# Fitting a helical minibinder to a bacterial response regulator domain

How can a small protein hold a surface that is part oily and part charged? The site on this bacterial response regulatory domain-containing protein places exposed hydrophobic side chains beside arginines, aspartates and loops with free backbone groups. A binder must cover the nonpolar parts without leaving polar groups stranded away from water.

The target sequence: MAASTKKILLVEDDRFLRRACEASLRQRGFTVVPAMDGEEGLRLARSETPDLILLDLLMPRLPGIEVLRALKADGATKNIPVLVLSNSSREQDVAEVMELGAVDYWVKANLSLKELSERVVRLLGG

The starting binder, 92 residues long: SAERRLEAAREAVRELEALIRAHPERFGGPVSEEEYRQLRRVVEGFTRMEAAGVPGAELDRRFDALMRANPRLAELYVEYRIFARELAERQQ

The two are predicted to dock like this:
Amino acid sequence: MAASTKKILLVEDDRFLRRACEASLRQRGFTVVPAMDGEEGLRLARSETPDLILLDLLMPRLPGIEVLRALKADGATKNIPVLVLSNSSREQDVAEVMELGAVDYWVKANLSLKELSERVVRLLGG
Amino acid sequence: SAERRLEAAREAVRELEALIRAHPERFGGPVSEEEYRQLRRVVEGFTRMEAAGVPGAELDRRFDALMRANPRLAELYVEYRIFARELAERQQ
Repeated sequence: MAASTKKILLVEDDRFLRRACEASLRQRGFTVVPAMDGEEGLRLARSETPDLILLDLLMPRLPGIEVLRALKADGATKNIPVLVLSNSSREQDVAEVMELGAVDYWVKANLSLKELSERVVRLLGG
Repeated sequence: SAERRLEAAREAVRELEALIRAHPERFGGPVSEEEYRQLRRVVEGFTRMEAAGVPGAELDRRFDALMRANPRLAELYVEYRIFARELAERQQ
């Protein structure tokens, strides 16, 4: 893939947060594929082969932890880096996510939208 | 119902006030009186529209318009959404 275009799968059920993140990341030059729930996220991870998955754990129908588990169990998606977003800073929750193979765990309450997009740029070398 | 929509808006305002008191740093510093009044109206408006079942495409158009017209206010609204979800989770 050309170094100037990276594809991010954003799995987030809150409409306004998802839309603001899309806008911020697209302004930075990324291609953004939005998913509104975990099932859509799993499907798009396979079909879109993104360079990074931003995965919100707080989704009502399919918990994000189960989405992460499924991504890492599937050979088609297990090597895609997954950055987890959560409201919990509990050591047990962080440890579980990292053991499942996420590349990082960011507490949403500690990051502004600007800080999130800046960190994604640094992670992907943009 | 109209009663449910009004209560949802009242709860959203209480959540917003709690956020501002607990985490002023997320707003890049103190929130001015004018910024608070604007943000409160945005929180009330979107909360009522959601409770009324306004179609997602219309919500998207209105939020996109907010982002264009007042990027700072849209950012503040997103910070509120993050915090409101945190509060709901802690009540579990």

All structures and binding effects here come from computation, and none from measurement. Each trial mutates the template, meaning the best design so far, and is judged against it.

## Trial 1: L59E

Leu59, in the binder's third helix, lies against the target's Arg15 and Phe16. With L59E, the predicted association seems to deteriorate sharply. Glu59 still touches Phe16, but both it and the binder's Asp60 lose their packing against Arg15. A carboxylate is probably costly beside an aromatic ring, even with an arginine nearby.

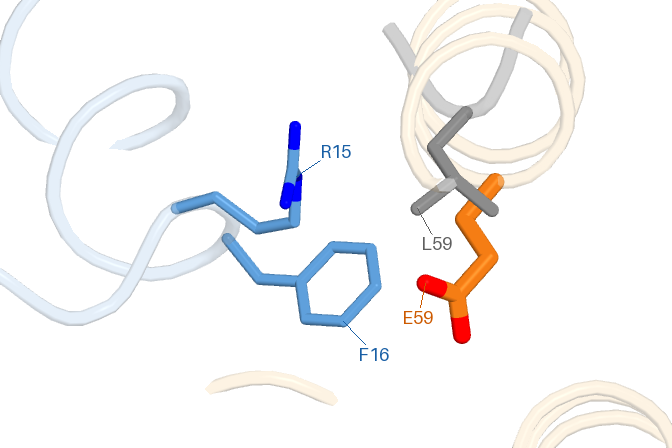
L59E near the target's Arg15 and Phe16, with the old side chain gray, the new one orange and target residues blue. These views use one predicted model apiece and draw its polar contacts as dashes; a bond that most other predictions lack is treated as absent in the text.

## Trial 2: E89A

Glu89, late in the binder's fourth helix, rests on the target's Leu58. The modelled grip of the E89A variant neither tightens nor loosens. Alanine still reaches Leu58, suggesting that this contact needs no long side chain. The template is unchanged.

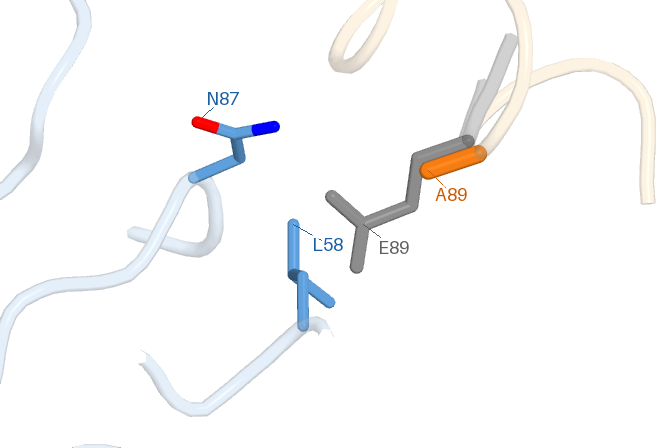
E89A with the target's Leu58 and Asn87.

## Trial 3: F63L

The binder's Phe63, in helix 3, spans the target's Phe16, Arg19 and Ala20. The likely effect of F63L is that binding gets much weaker. Leucine keeps the first two contacts but misses Ala20, and the binder's Leu59 slips off Arg15. Hydrophobicity alone appears insufficient here without the ring's breadth.

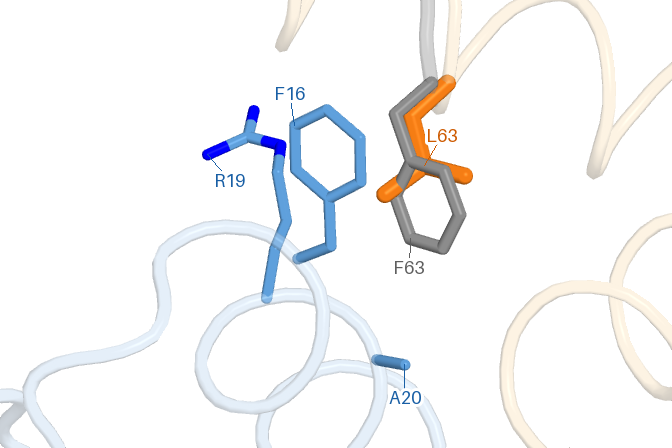
F63L with the target's Phe16, Arg19 and Ala20.

## Trial 4: R26F

From a binder loop, Arg26 touches the target's Ala109 and hydrogen bonds to the backbone of Ala109 and Leu111. With R26F, the computed association seems to hold. Phenylalanine finds no lasting partner, so the arginine's bonds probably add little, as is common where water competes for them. The template keeps Arg26.

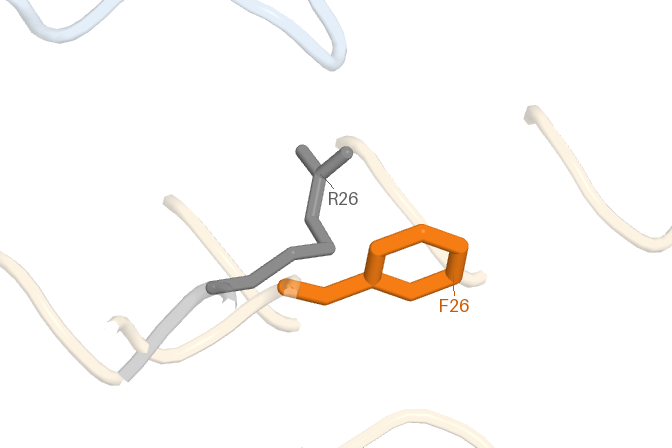
R26F, with the old binder laid onto the new pose and no target residue close enough to draw.

## Trial 5: F63V

This trial again replaces the binder ring that covers the target's Phe16, Arg19 and Ala20. The predicted grip of the F63V variant loosens greatly. Valine also misses Ala20, and the packing around Phe16 rearranges: the binder's Phe46 and Leu59 leave it while Leu66 and Val78 move in. Both smaller replacements suggest that Phe63 fills space and helps position its neighbours.

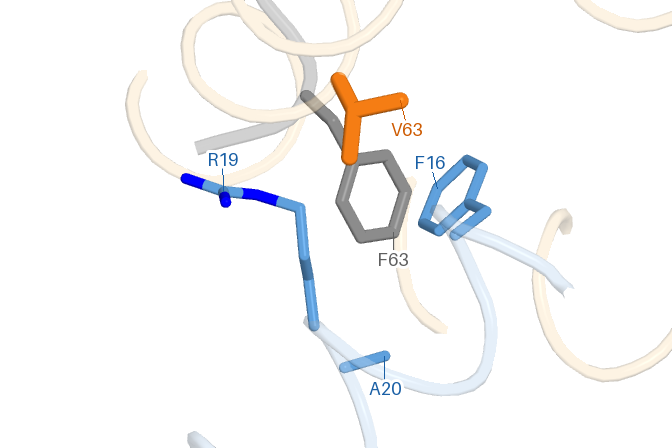
F63V with the target's Phe16, Arg19 and Ala20.

## Trial 6: R26S+D64Q+R81H

Besides the loop residue Arg26, this trial replaces two binder residues that form salt bridges. Asp64 in helix 3 pairs with the target's Arg19, while Arg81 in helix 4 pairs with Asp14 and leans on Phe16. The likely effect is that binding gets far weaker.

Ser26 and Gln64 only graze the target. His81 keeps the Phe16 contact but offers Asp14 just a hydrogen bond, and the binder's Leu59 and Asp60 lose packing against the target's arginines. Losing two ion pairs could explain the result, though no mutation can be singled out.

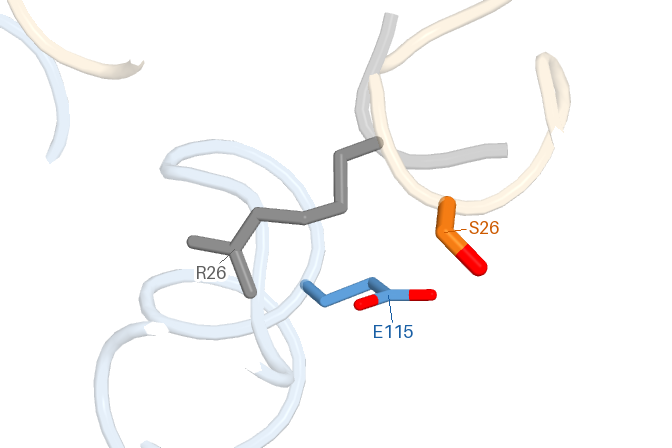
R26S with the target's Glu115, the old binder laid onto the new pose.

## Trial 7: E50N

Glu50, in the binder's second helix, touches the target's Phe16. With E50N, the predicted association seems to deteriorate. Asparagine makes no steady contact, perhaps because it is one methylene shorter, and the binder's Glu89 also leaves the target's Leu58.

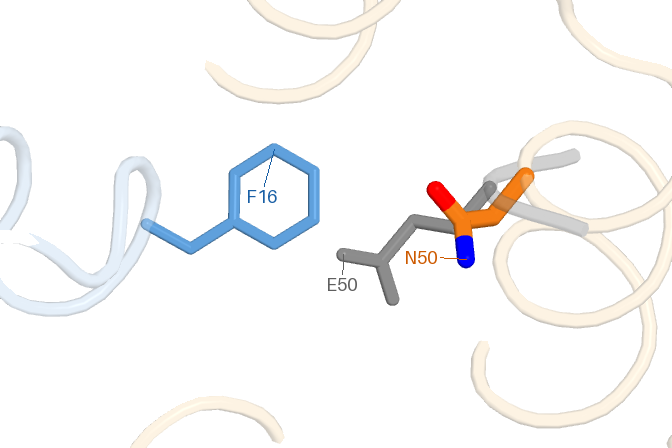
E50N with the target's Phe16.

## Trial 8: D64G

Here the binder's Asp64, which pairs with the target's Arg19, is replaced alone. The computed grip of the D64G variant neither tightens nor loosens. Glycine hardly reaches Arg19, but the binder's Asp60 keeps its salt bridge to that arginine and gains a backbone hydrogen bond, which may compensate. The template retains Asp64.

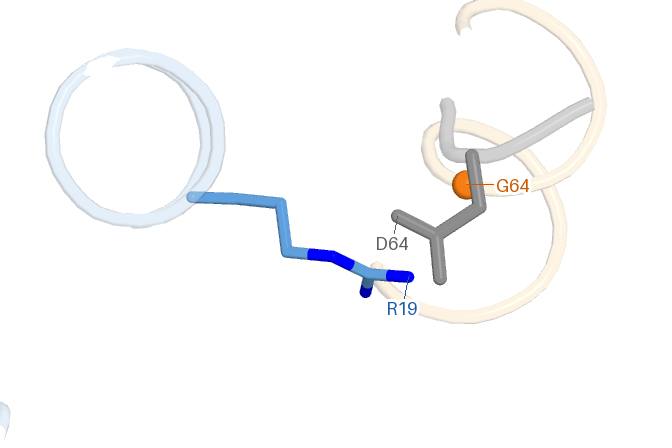
D64G with the target's Arg19.

## Trial 9: E89T

The binder's Glu89, resting on the target's Leu58, now becomes threonine. The likely effect of E89T is that binding gets neither stronger nor weaker. Thr89 only brushes Leu58, so this contact seems to matter little in the present template, which stays as it is.

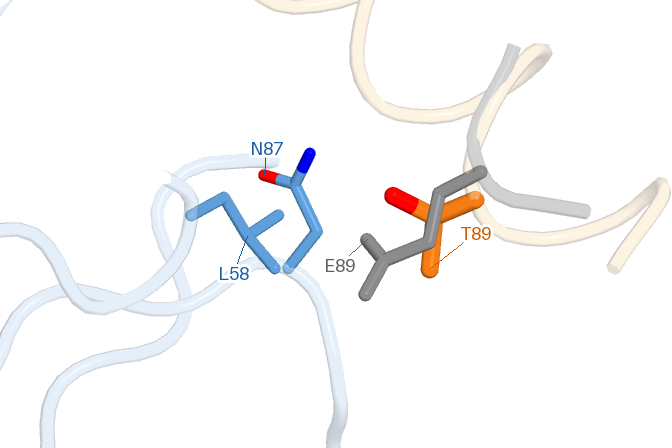
E89T with the target's Leu58 and Asn87.

## Trial 10: I82Q

Ile82, in the binder's fourth helix, sits against the target's Leu17 and Lys108. With I82Q, the modelled association seems to hold. Glutamine keeps Leu17 and loses Lys108, its methylenes perhaps standing in for part of the isoleucine. The mutation is not carried forward.

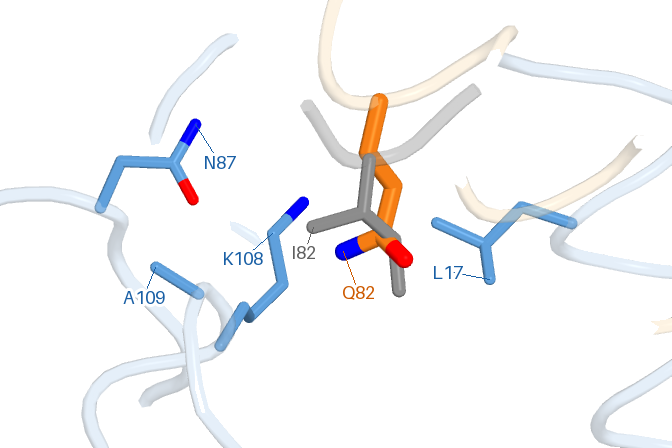
I82Q with the target's Leu17, Asn87, Lys108 and Ala109.

## Trial 11: E86I

One turn further along, the binder's Glu86 touches the target's Asn87. The predicted grip of the E86I variant tightens, and it becomes the template. Isoleucine touches the same residue, while the binder's Val78 loses the target's Leu17, so the contacts do not explain the gain. Possibly a nonpolar side chain is cheaper to shield from water here than a carboxylate.

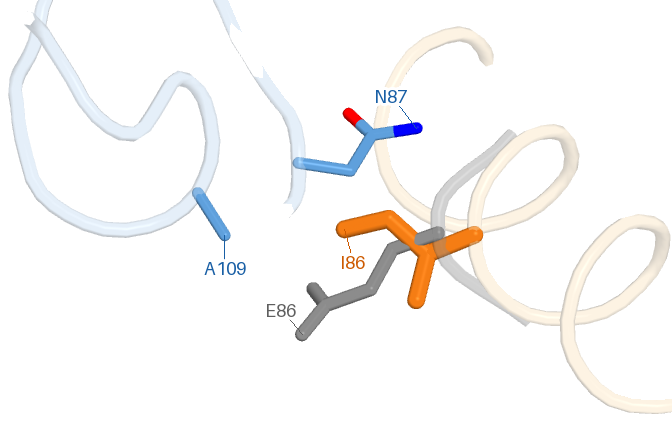
E86I with the target's Asn87 and Ala109.

## Trial 12: E79H

The binder's Glu79, also in helix 4, initially met the target's Ser112 and the backbone of Leu113, but has no steady contact in this template. The likely effect of E79H is that binding gets stronger, and His79 joins Ile86 in the template. Histidine only skims the target's Leu111. Removing an unpaired charge may help, but so faint a contact leaves the cause uncertain.

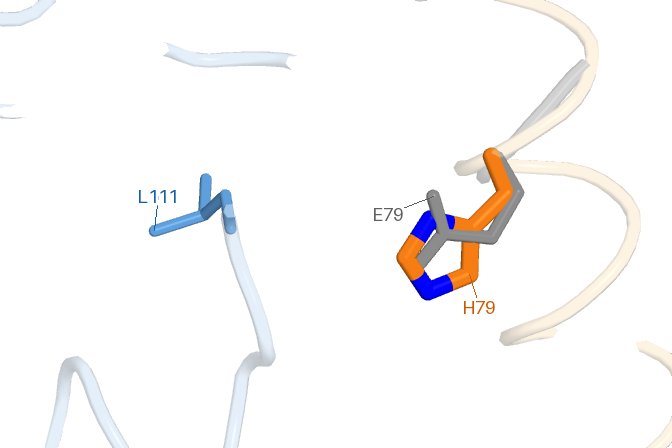
E79H with the target's Leu111.

## Trial 13: D64A+R81Q+I86L

On the binder, Asp64 pairs with the target's Arg19, Arg81 pairs with Asp14 and lies on Phe16, and Ile86 touches Asn87. With all three replaced, the predicted association seems to deteriorate severely. The complex cannot be modelled reliably, so the new contacts are unknown. Since Asp64 was dispensable alone and Arg81 also changed in trial 6, losing Arg81 is a plausible cause, though it is never tested by itself.

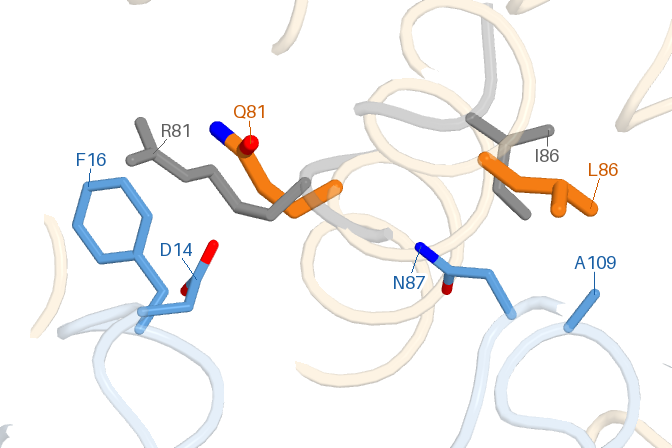
R81Q and I86L with the target's Asp14, Phe16, Asn87 and Ala109.

## Trial 14: V13L+Y77F+F83H

The binder's Tyr77, in helix 4, lies against the target's Phe16, whereas Val13 in helix 1 and Phe83 in helix 4 make no steady target contact. The computed grip of this variant tightens, and all three mutations enter the template.

Phe77 stays on Phe16, while Leu13 and His83 remain off the interface. The binder's His79 now hydrogen bonds to the target's Leu111 backbone and Glu89 regains Leu58, although Ile82 leaves Leu17. Shedding a hydroxyl may suit the nonpolar cluster, or the other mutations may adjust the helices; the credit cannot be divided.

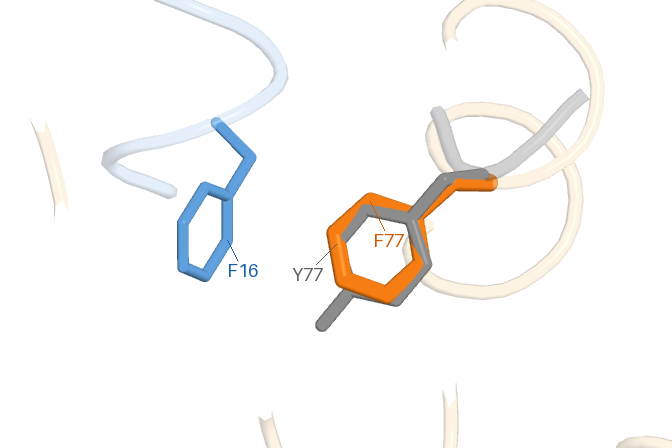
Y77F with the target's Phe16.

## Trial 15: R26M+D60Y+E75V

The binder's Asp60, in helix 3, forms salt bridges with the target's Arg15 and Arg19. Glu75, in helix 4, touches the target's Leu113 and hydrogen bonds to its backbone, while Arg26 now only grazes Asn110. The likely effect of these mutations is that binding gets much weaker.

Met26 settles on Asn110, Tyr60 touches only Arg15, and Val75 scarcely reaches Leu113. The binder's Arg85 also loses its hydrogen bond to the target's Leu58 backbone. The two missing carboxylates are the likeliest explanation, but their effects cannot be separated.

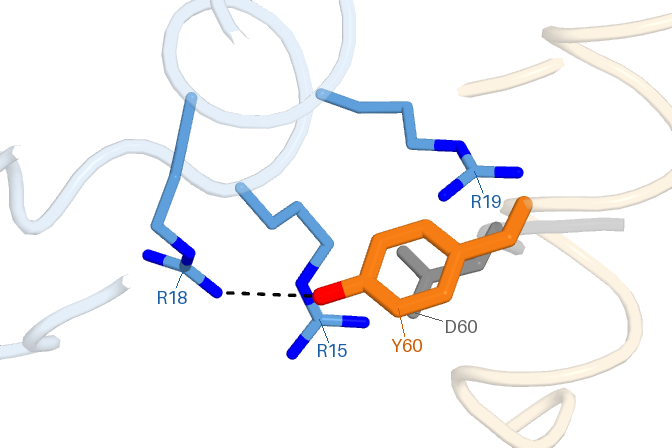
D60Y with the target's Arg15, Arg18 and Arg19.

## Trial 16: E89H

In this template, the binder's Glu89 both rests on the target's Leu58 and hydrogen bonds to Asn87. With E89H, the predicted association seems to deteriorate. Histidine keeps Leu58 but not the hydrogen bond, and the binder's His79 and Ile82 both lose the target's Leu111. Alanine and threonine were tolerated before the Asn87 bond formed, so either that bond now matters or the bulkier ring displaces the helix.

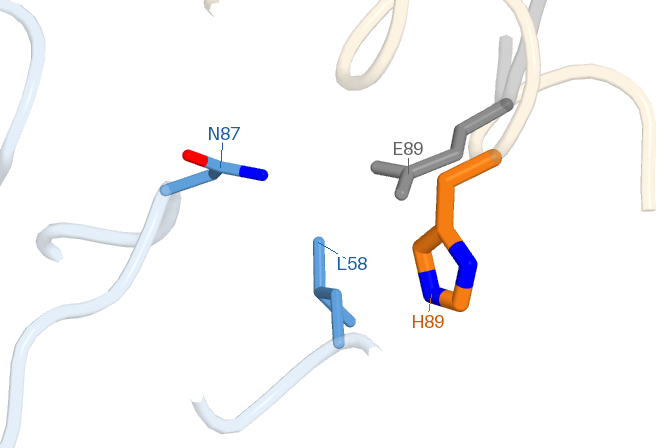
E89H with the target's Leu58 and Asn87.

## What this target wants from a binder

The best design is the trial 14 variant, which carries V13L+Y77F+E79H+F83H+E86I. It is predicted to bind far better than the starting design, with a confidently modelled interface.

Its sequence: SAERRLEAAREALRELEALIRAHPERFGGPVSEEEYRQLRRVVEGFTRMEAAGVPGAELDRRFDALMRANPRLAELFVHYRIHARILAERQQ

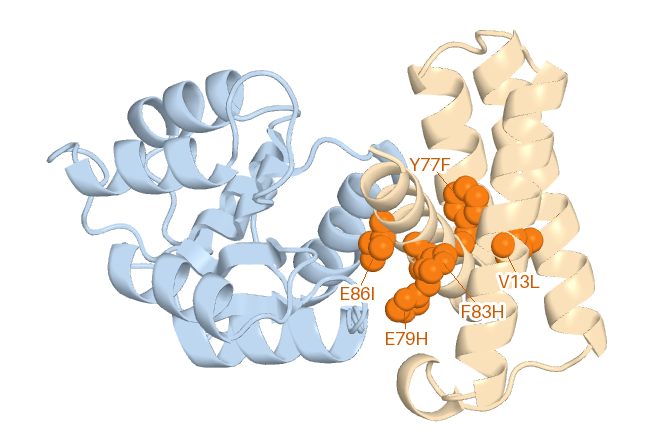
The final complex, with the target pale blue, the binder pale orange and side chains that differ from the start as orange spheres.

The predictions favor a nonpolar cluster around the target's Phe16, formed by the binder's Phe46, Leu59, Phe63 and Phe77, with Met67 extending it to Ala20 and Ala23. They favor a large aromatic ring at 63 and a hydrophobic side chain at 59.

Around this cluster, the favored designs keep complementary charges: the binder's Asp60 for the target's Arg15 and Arg19, and Arg81 for Asp14. The binder's Glu75 bonds to the target's Leu113 backbone. Evidence for all three comes only from combined mutations, and the binder's Arg85, which holds the target's Asp13 and Leu58 backbone, is untested. Along helix 4, the predictions prefer isoleucine at 86 and histidine at 79 to glutamate. Binder positions 26, 64 and 82 look more forgiving.

The predictions argue against a carboxylate at 59, a smaller aliphatic residue at 63, asparagine at 50, histidine at 89, and stripping several polar contacts at once.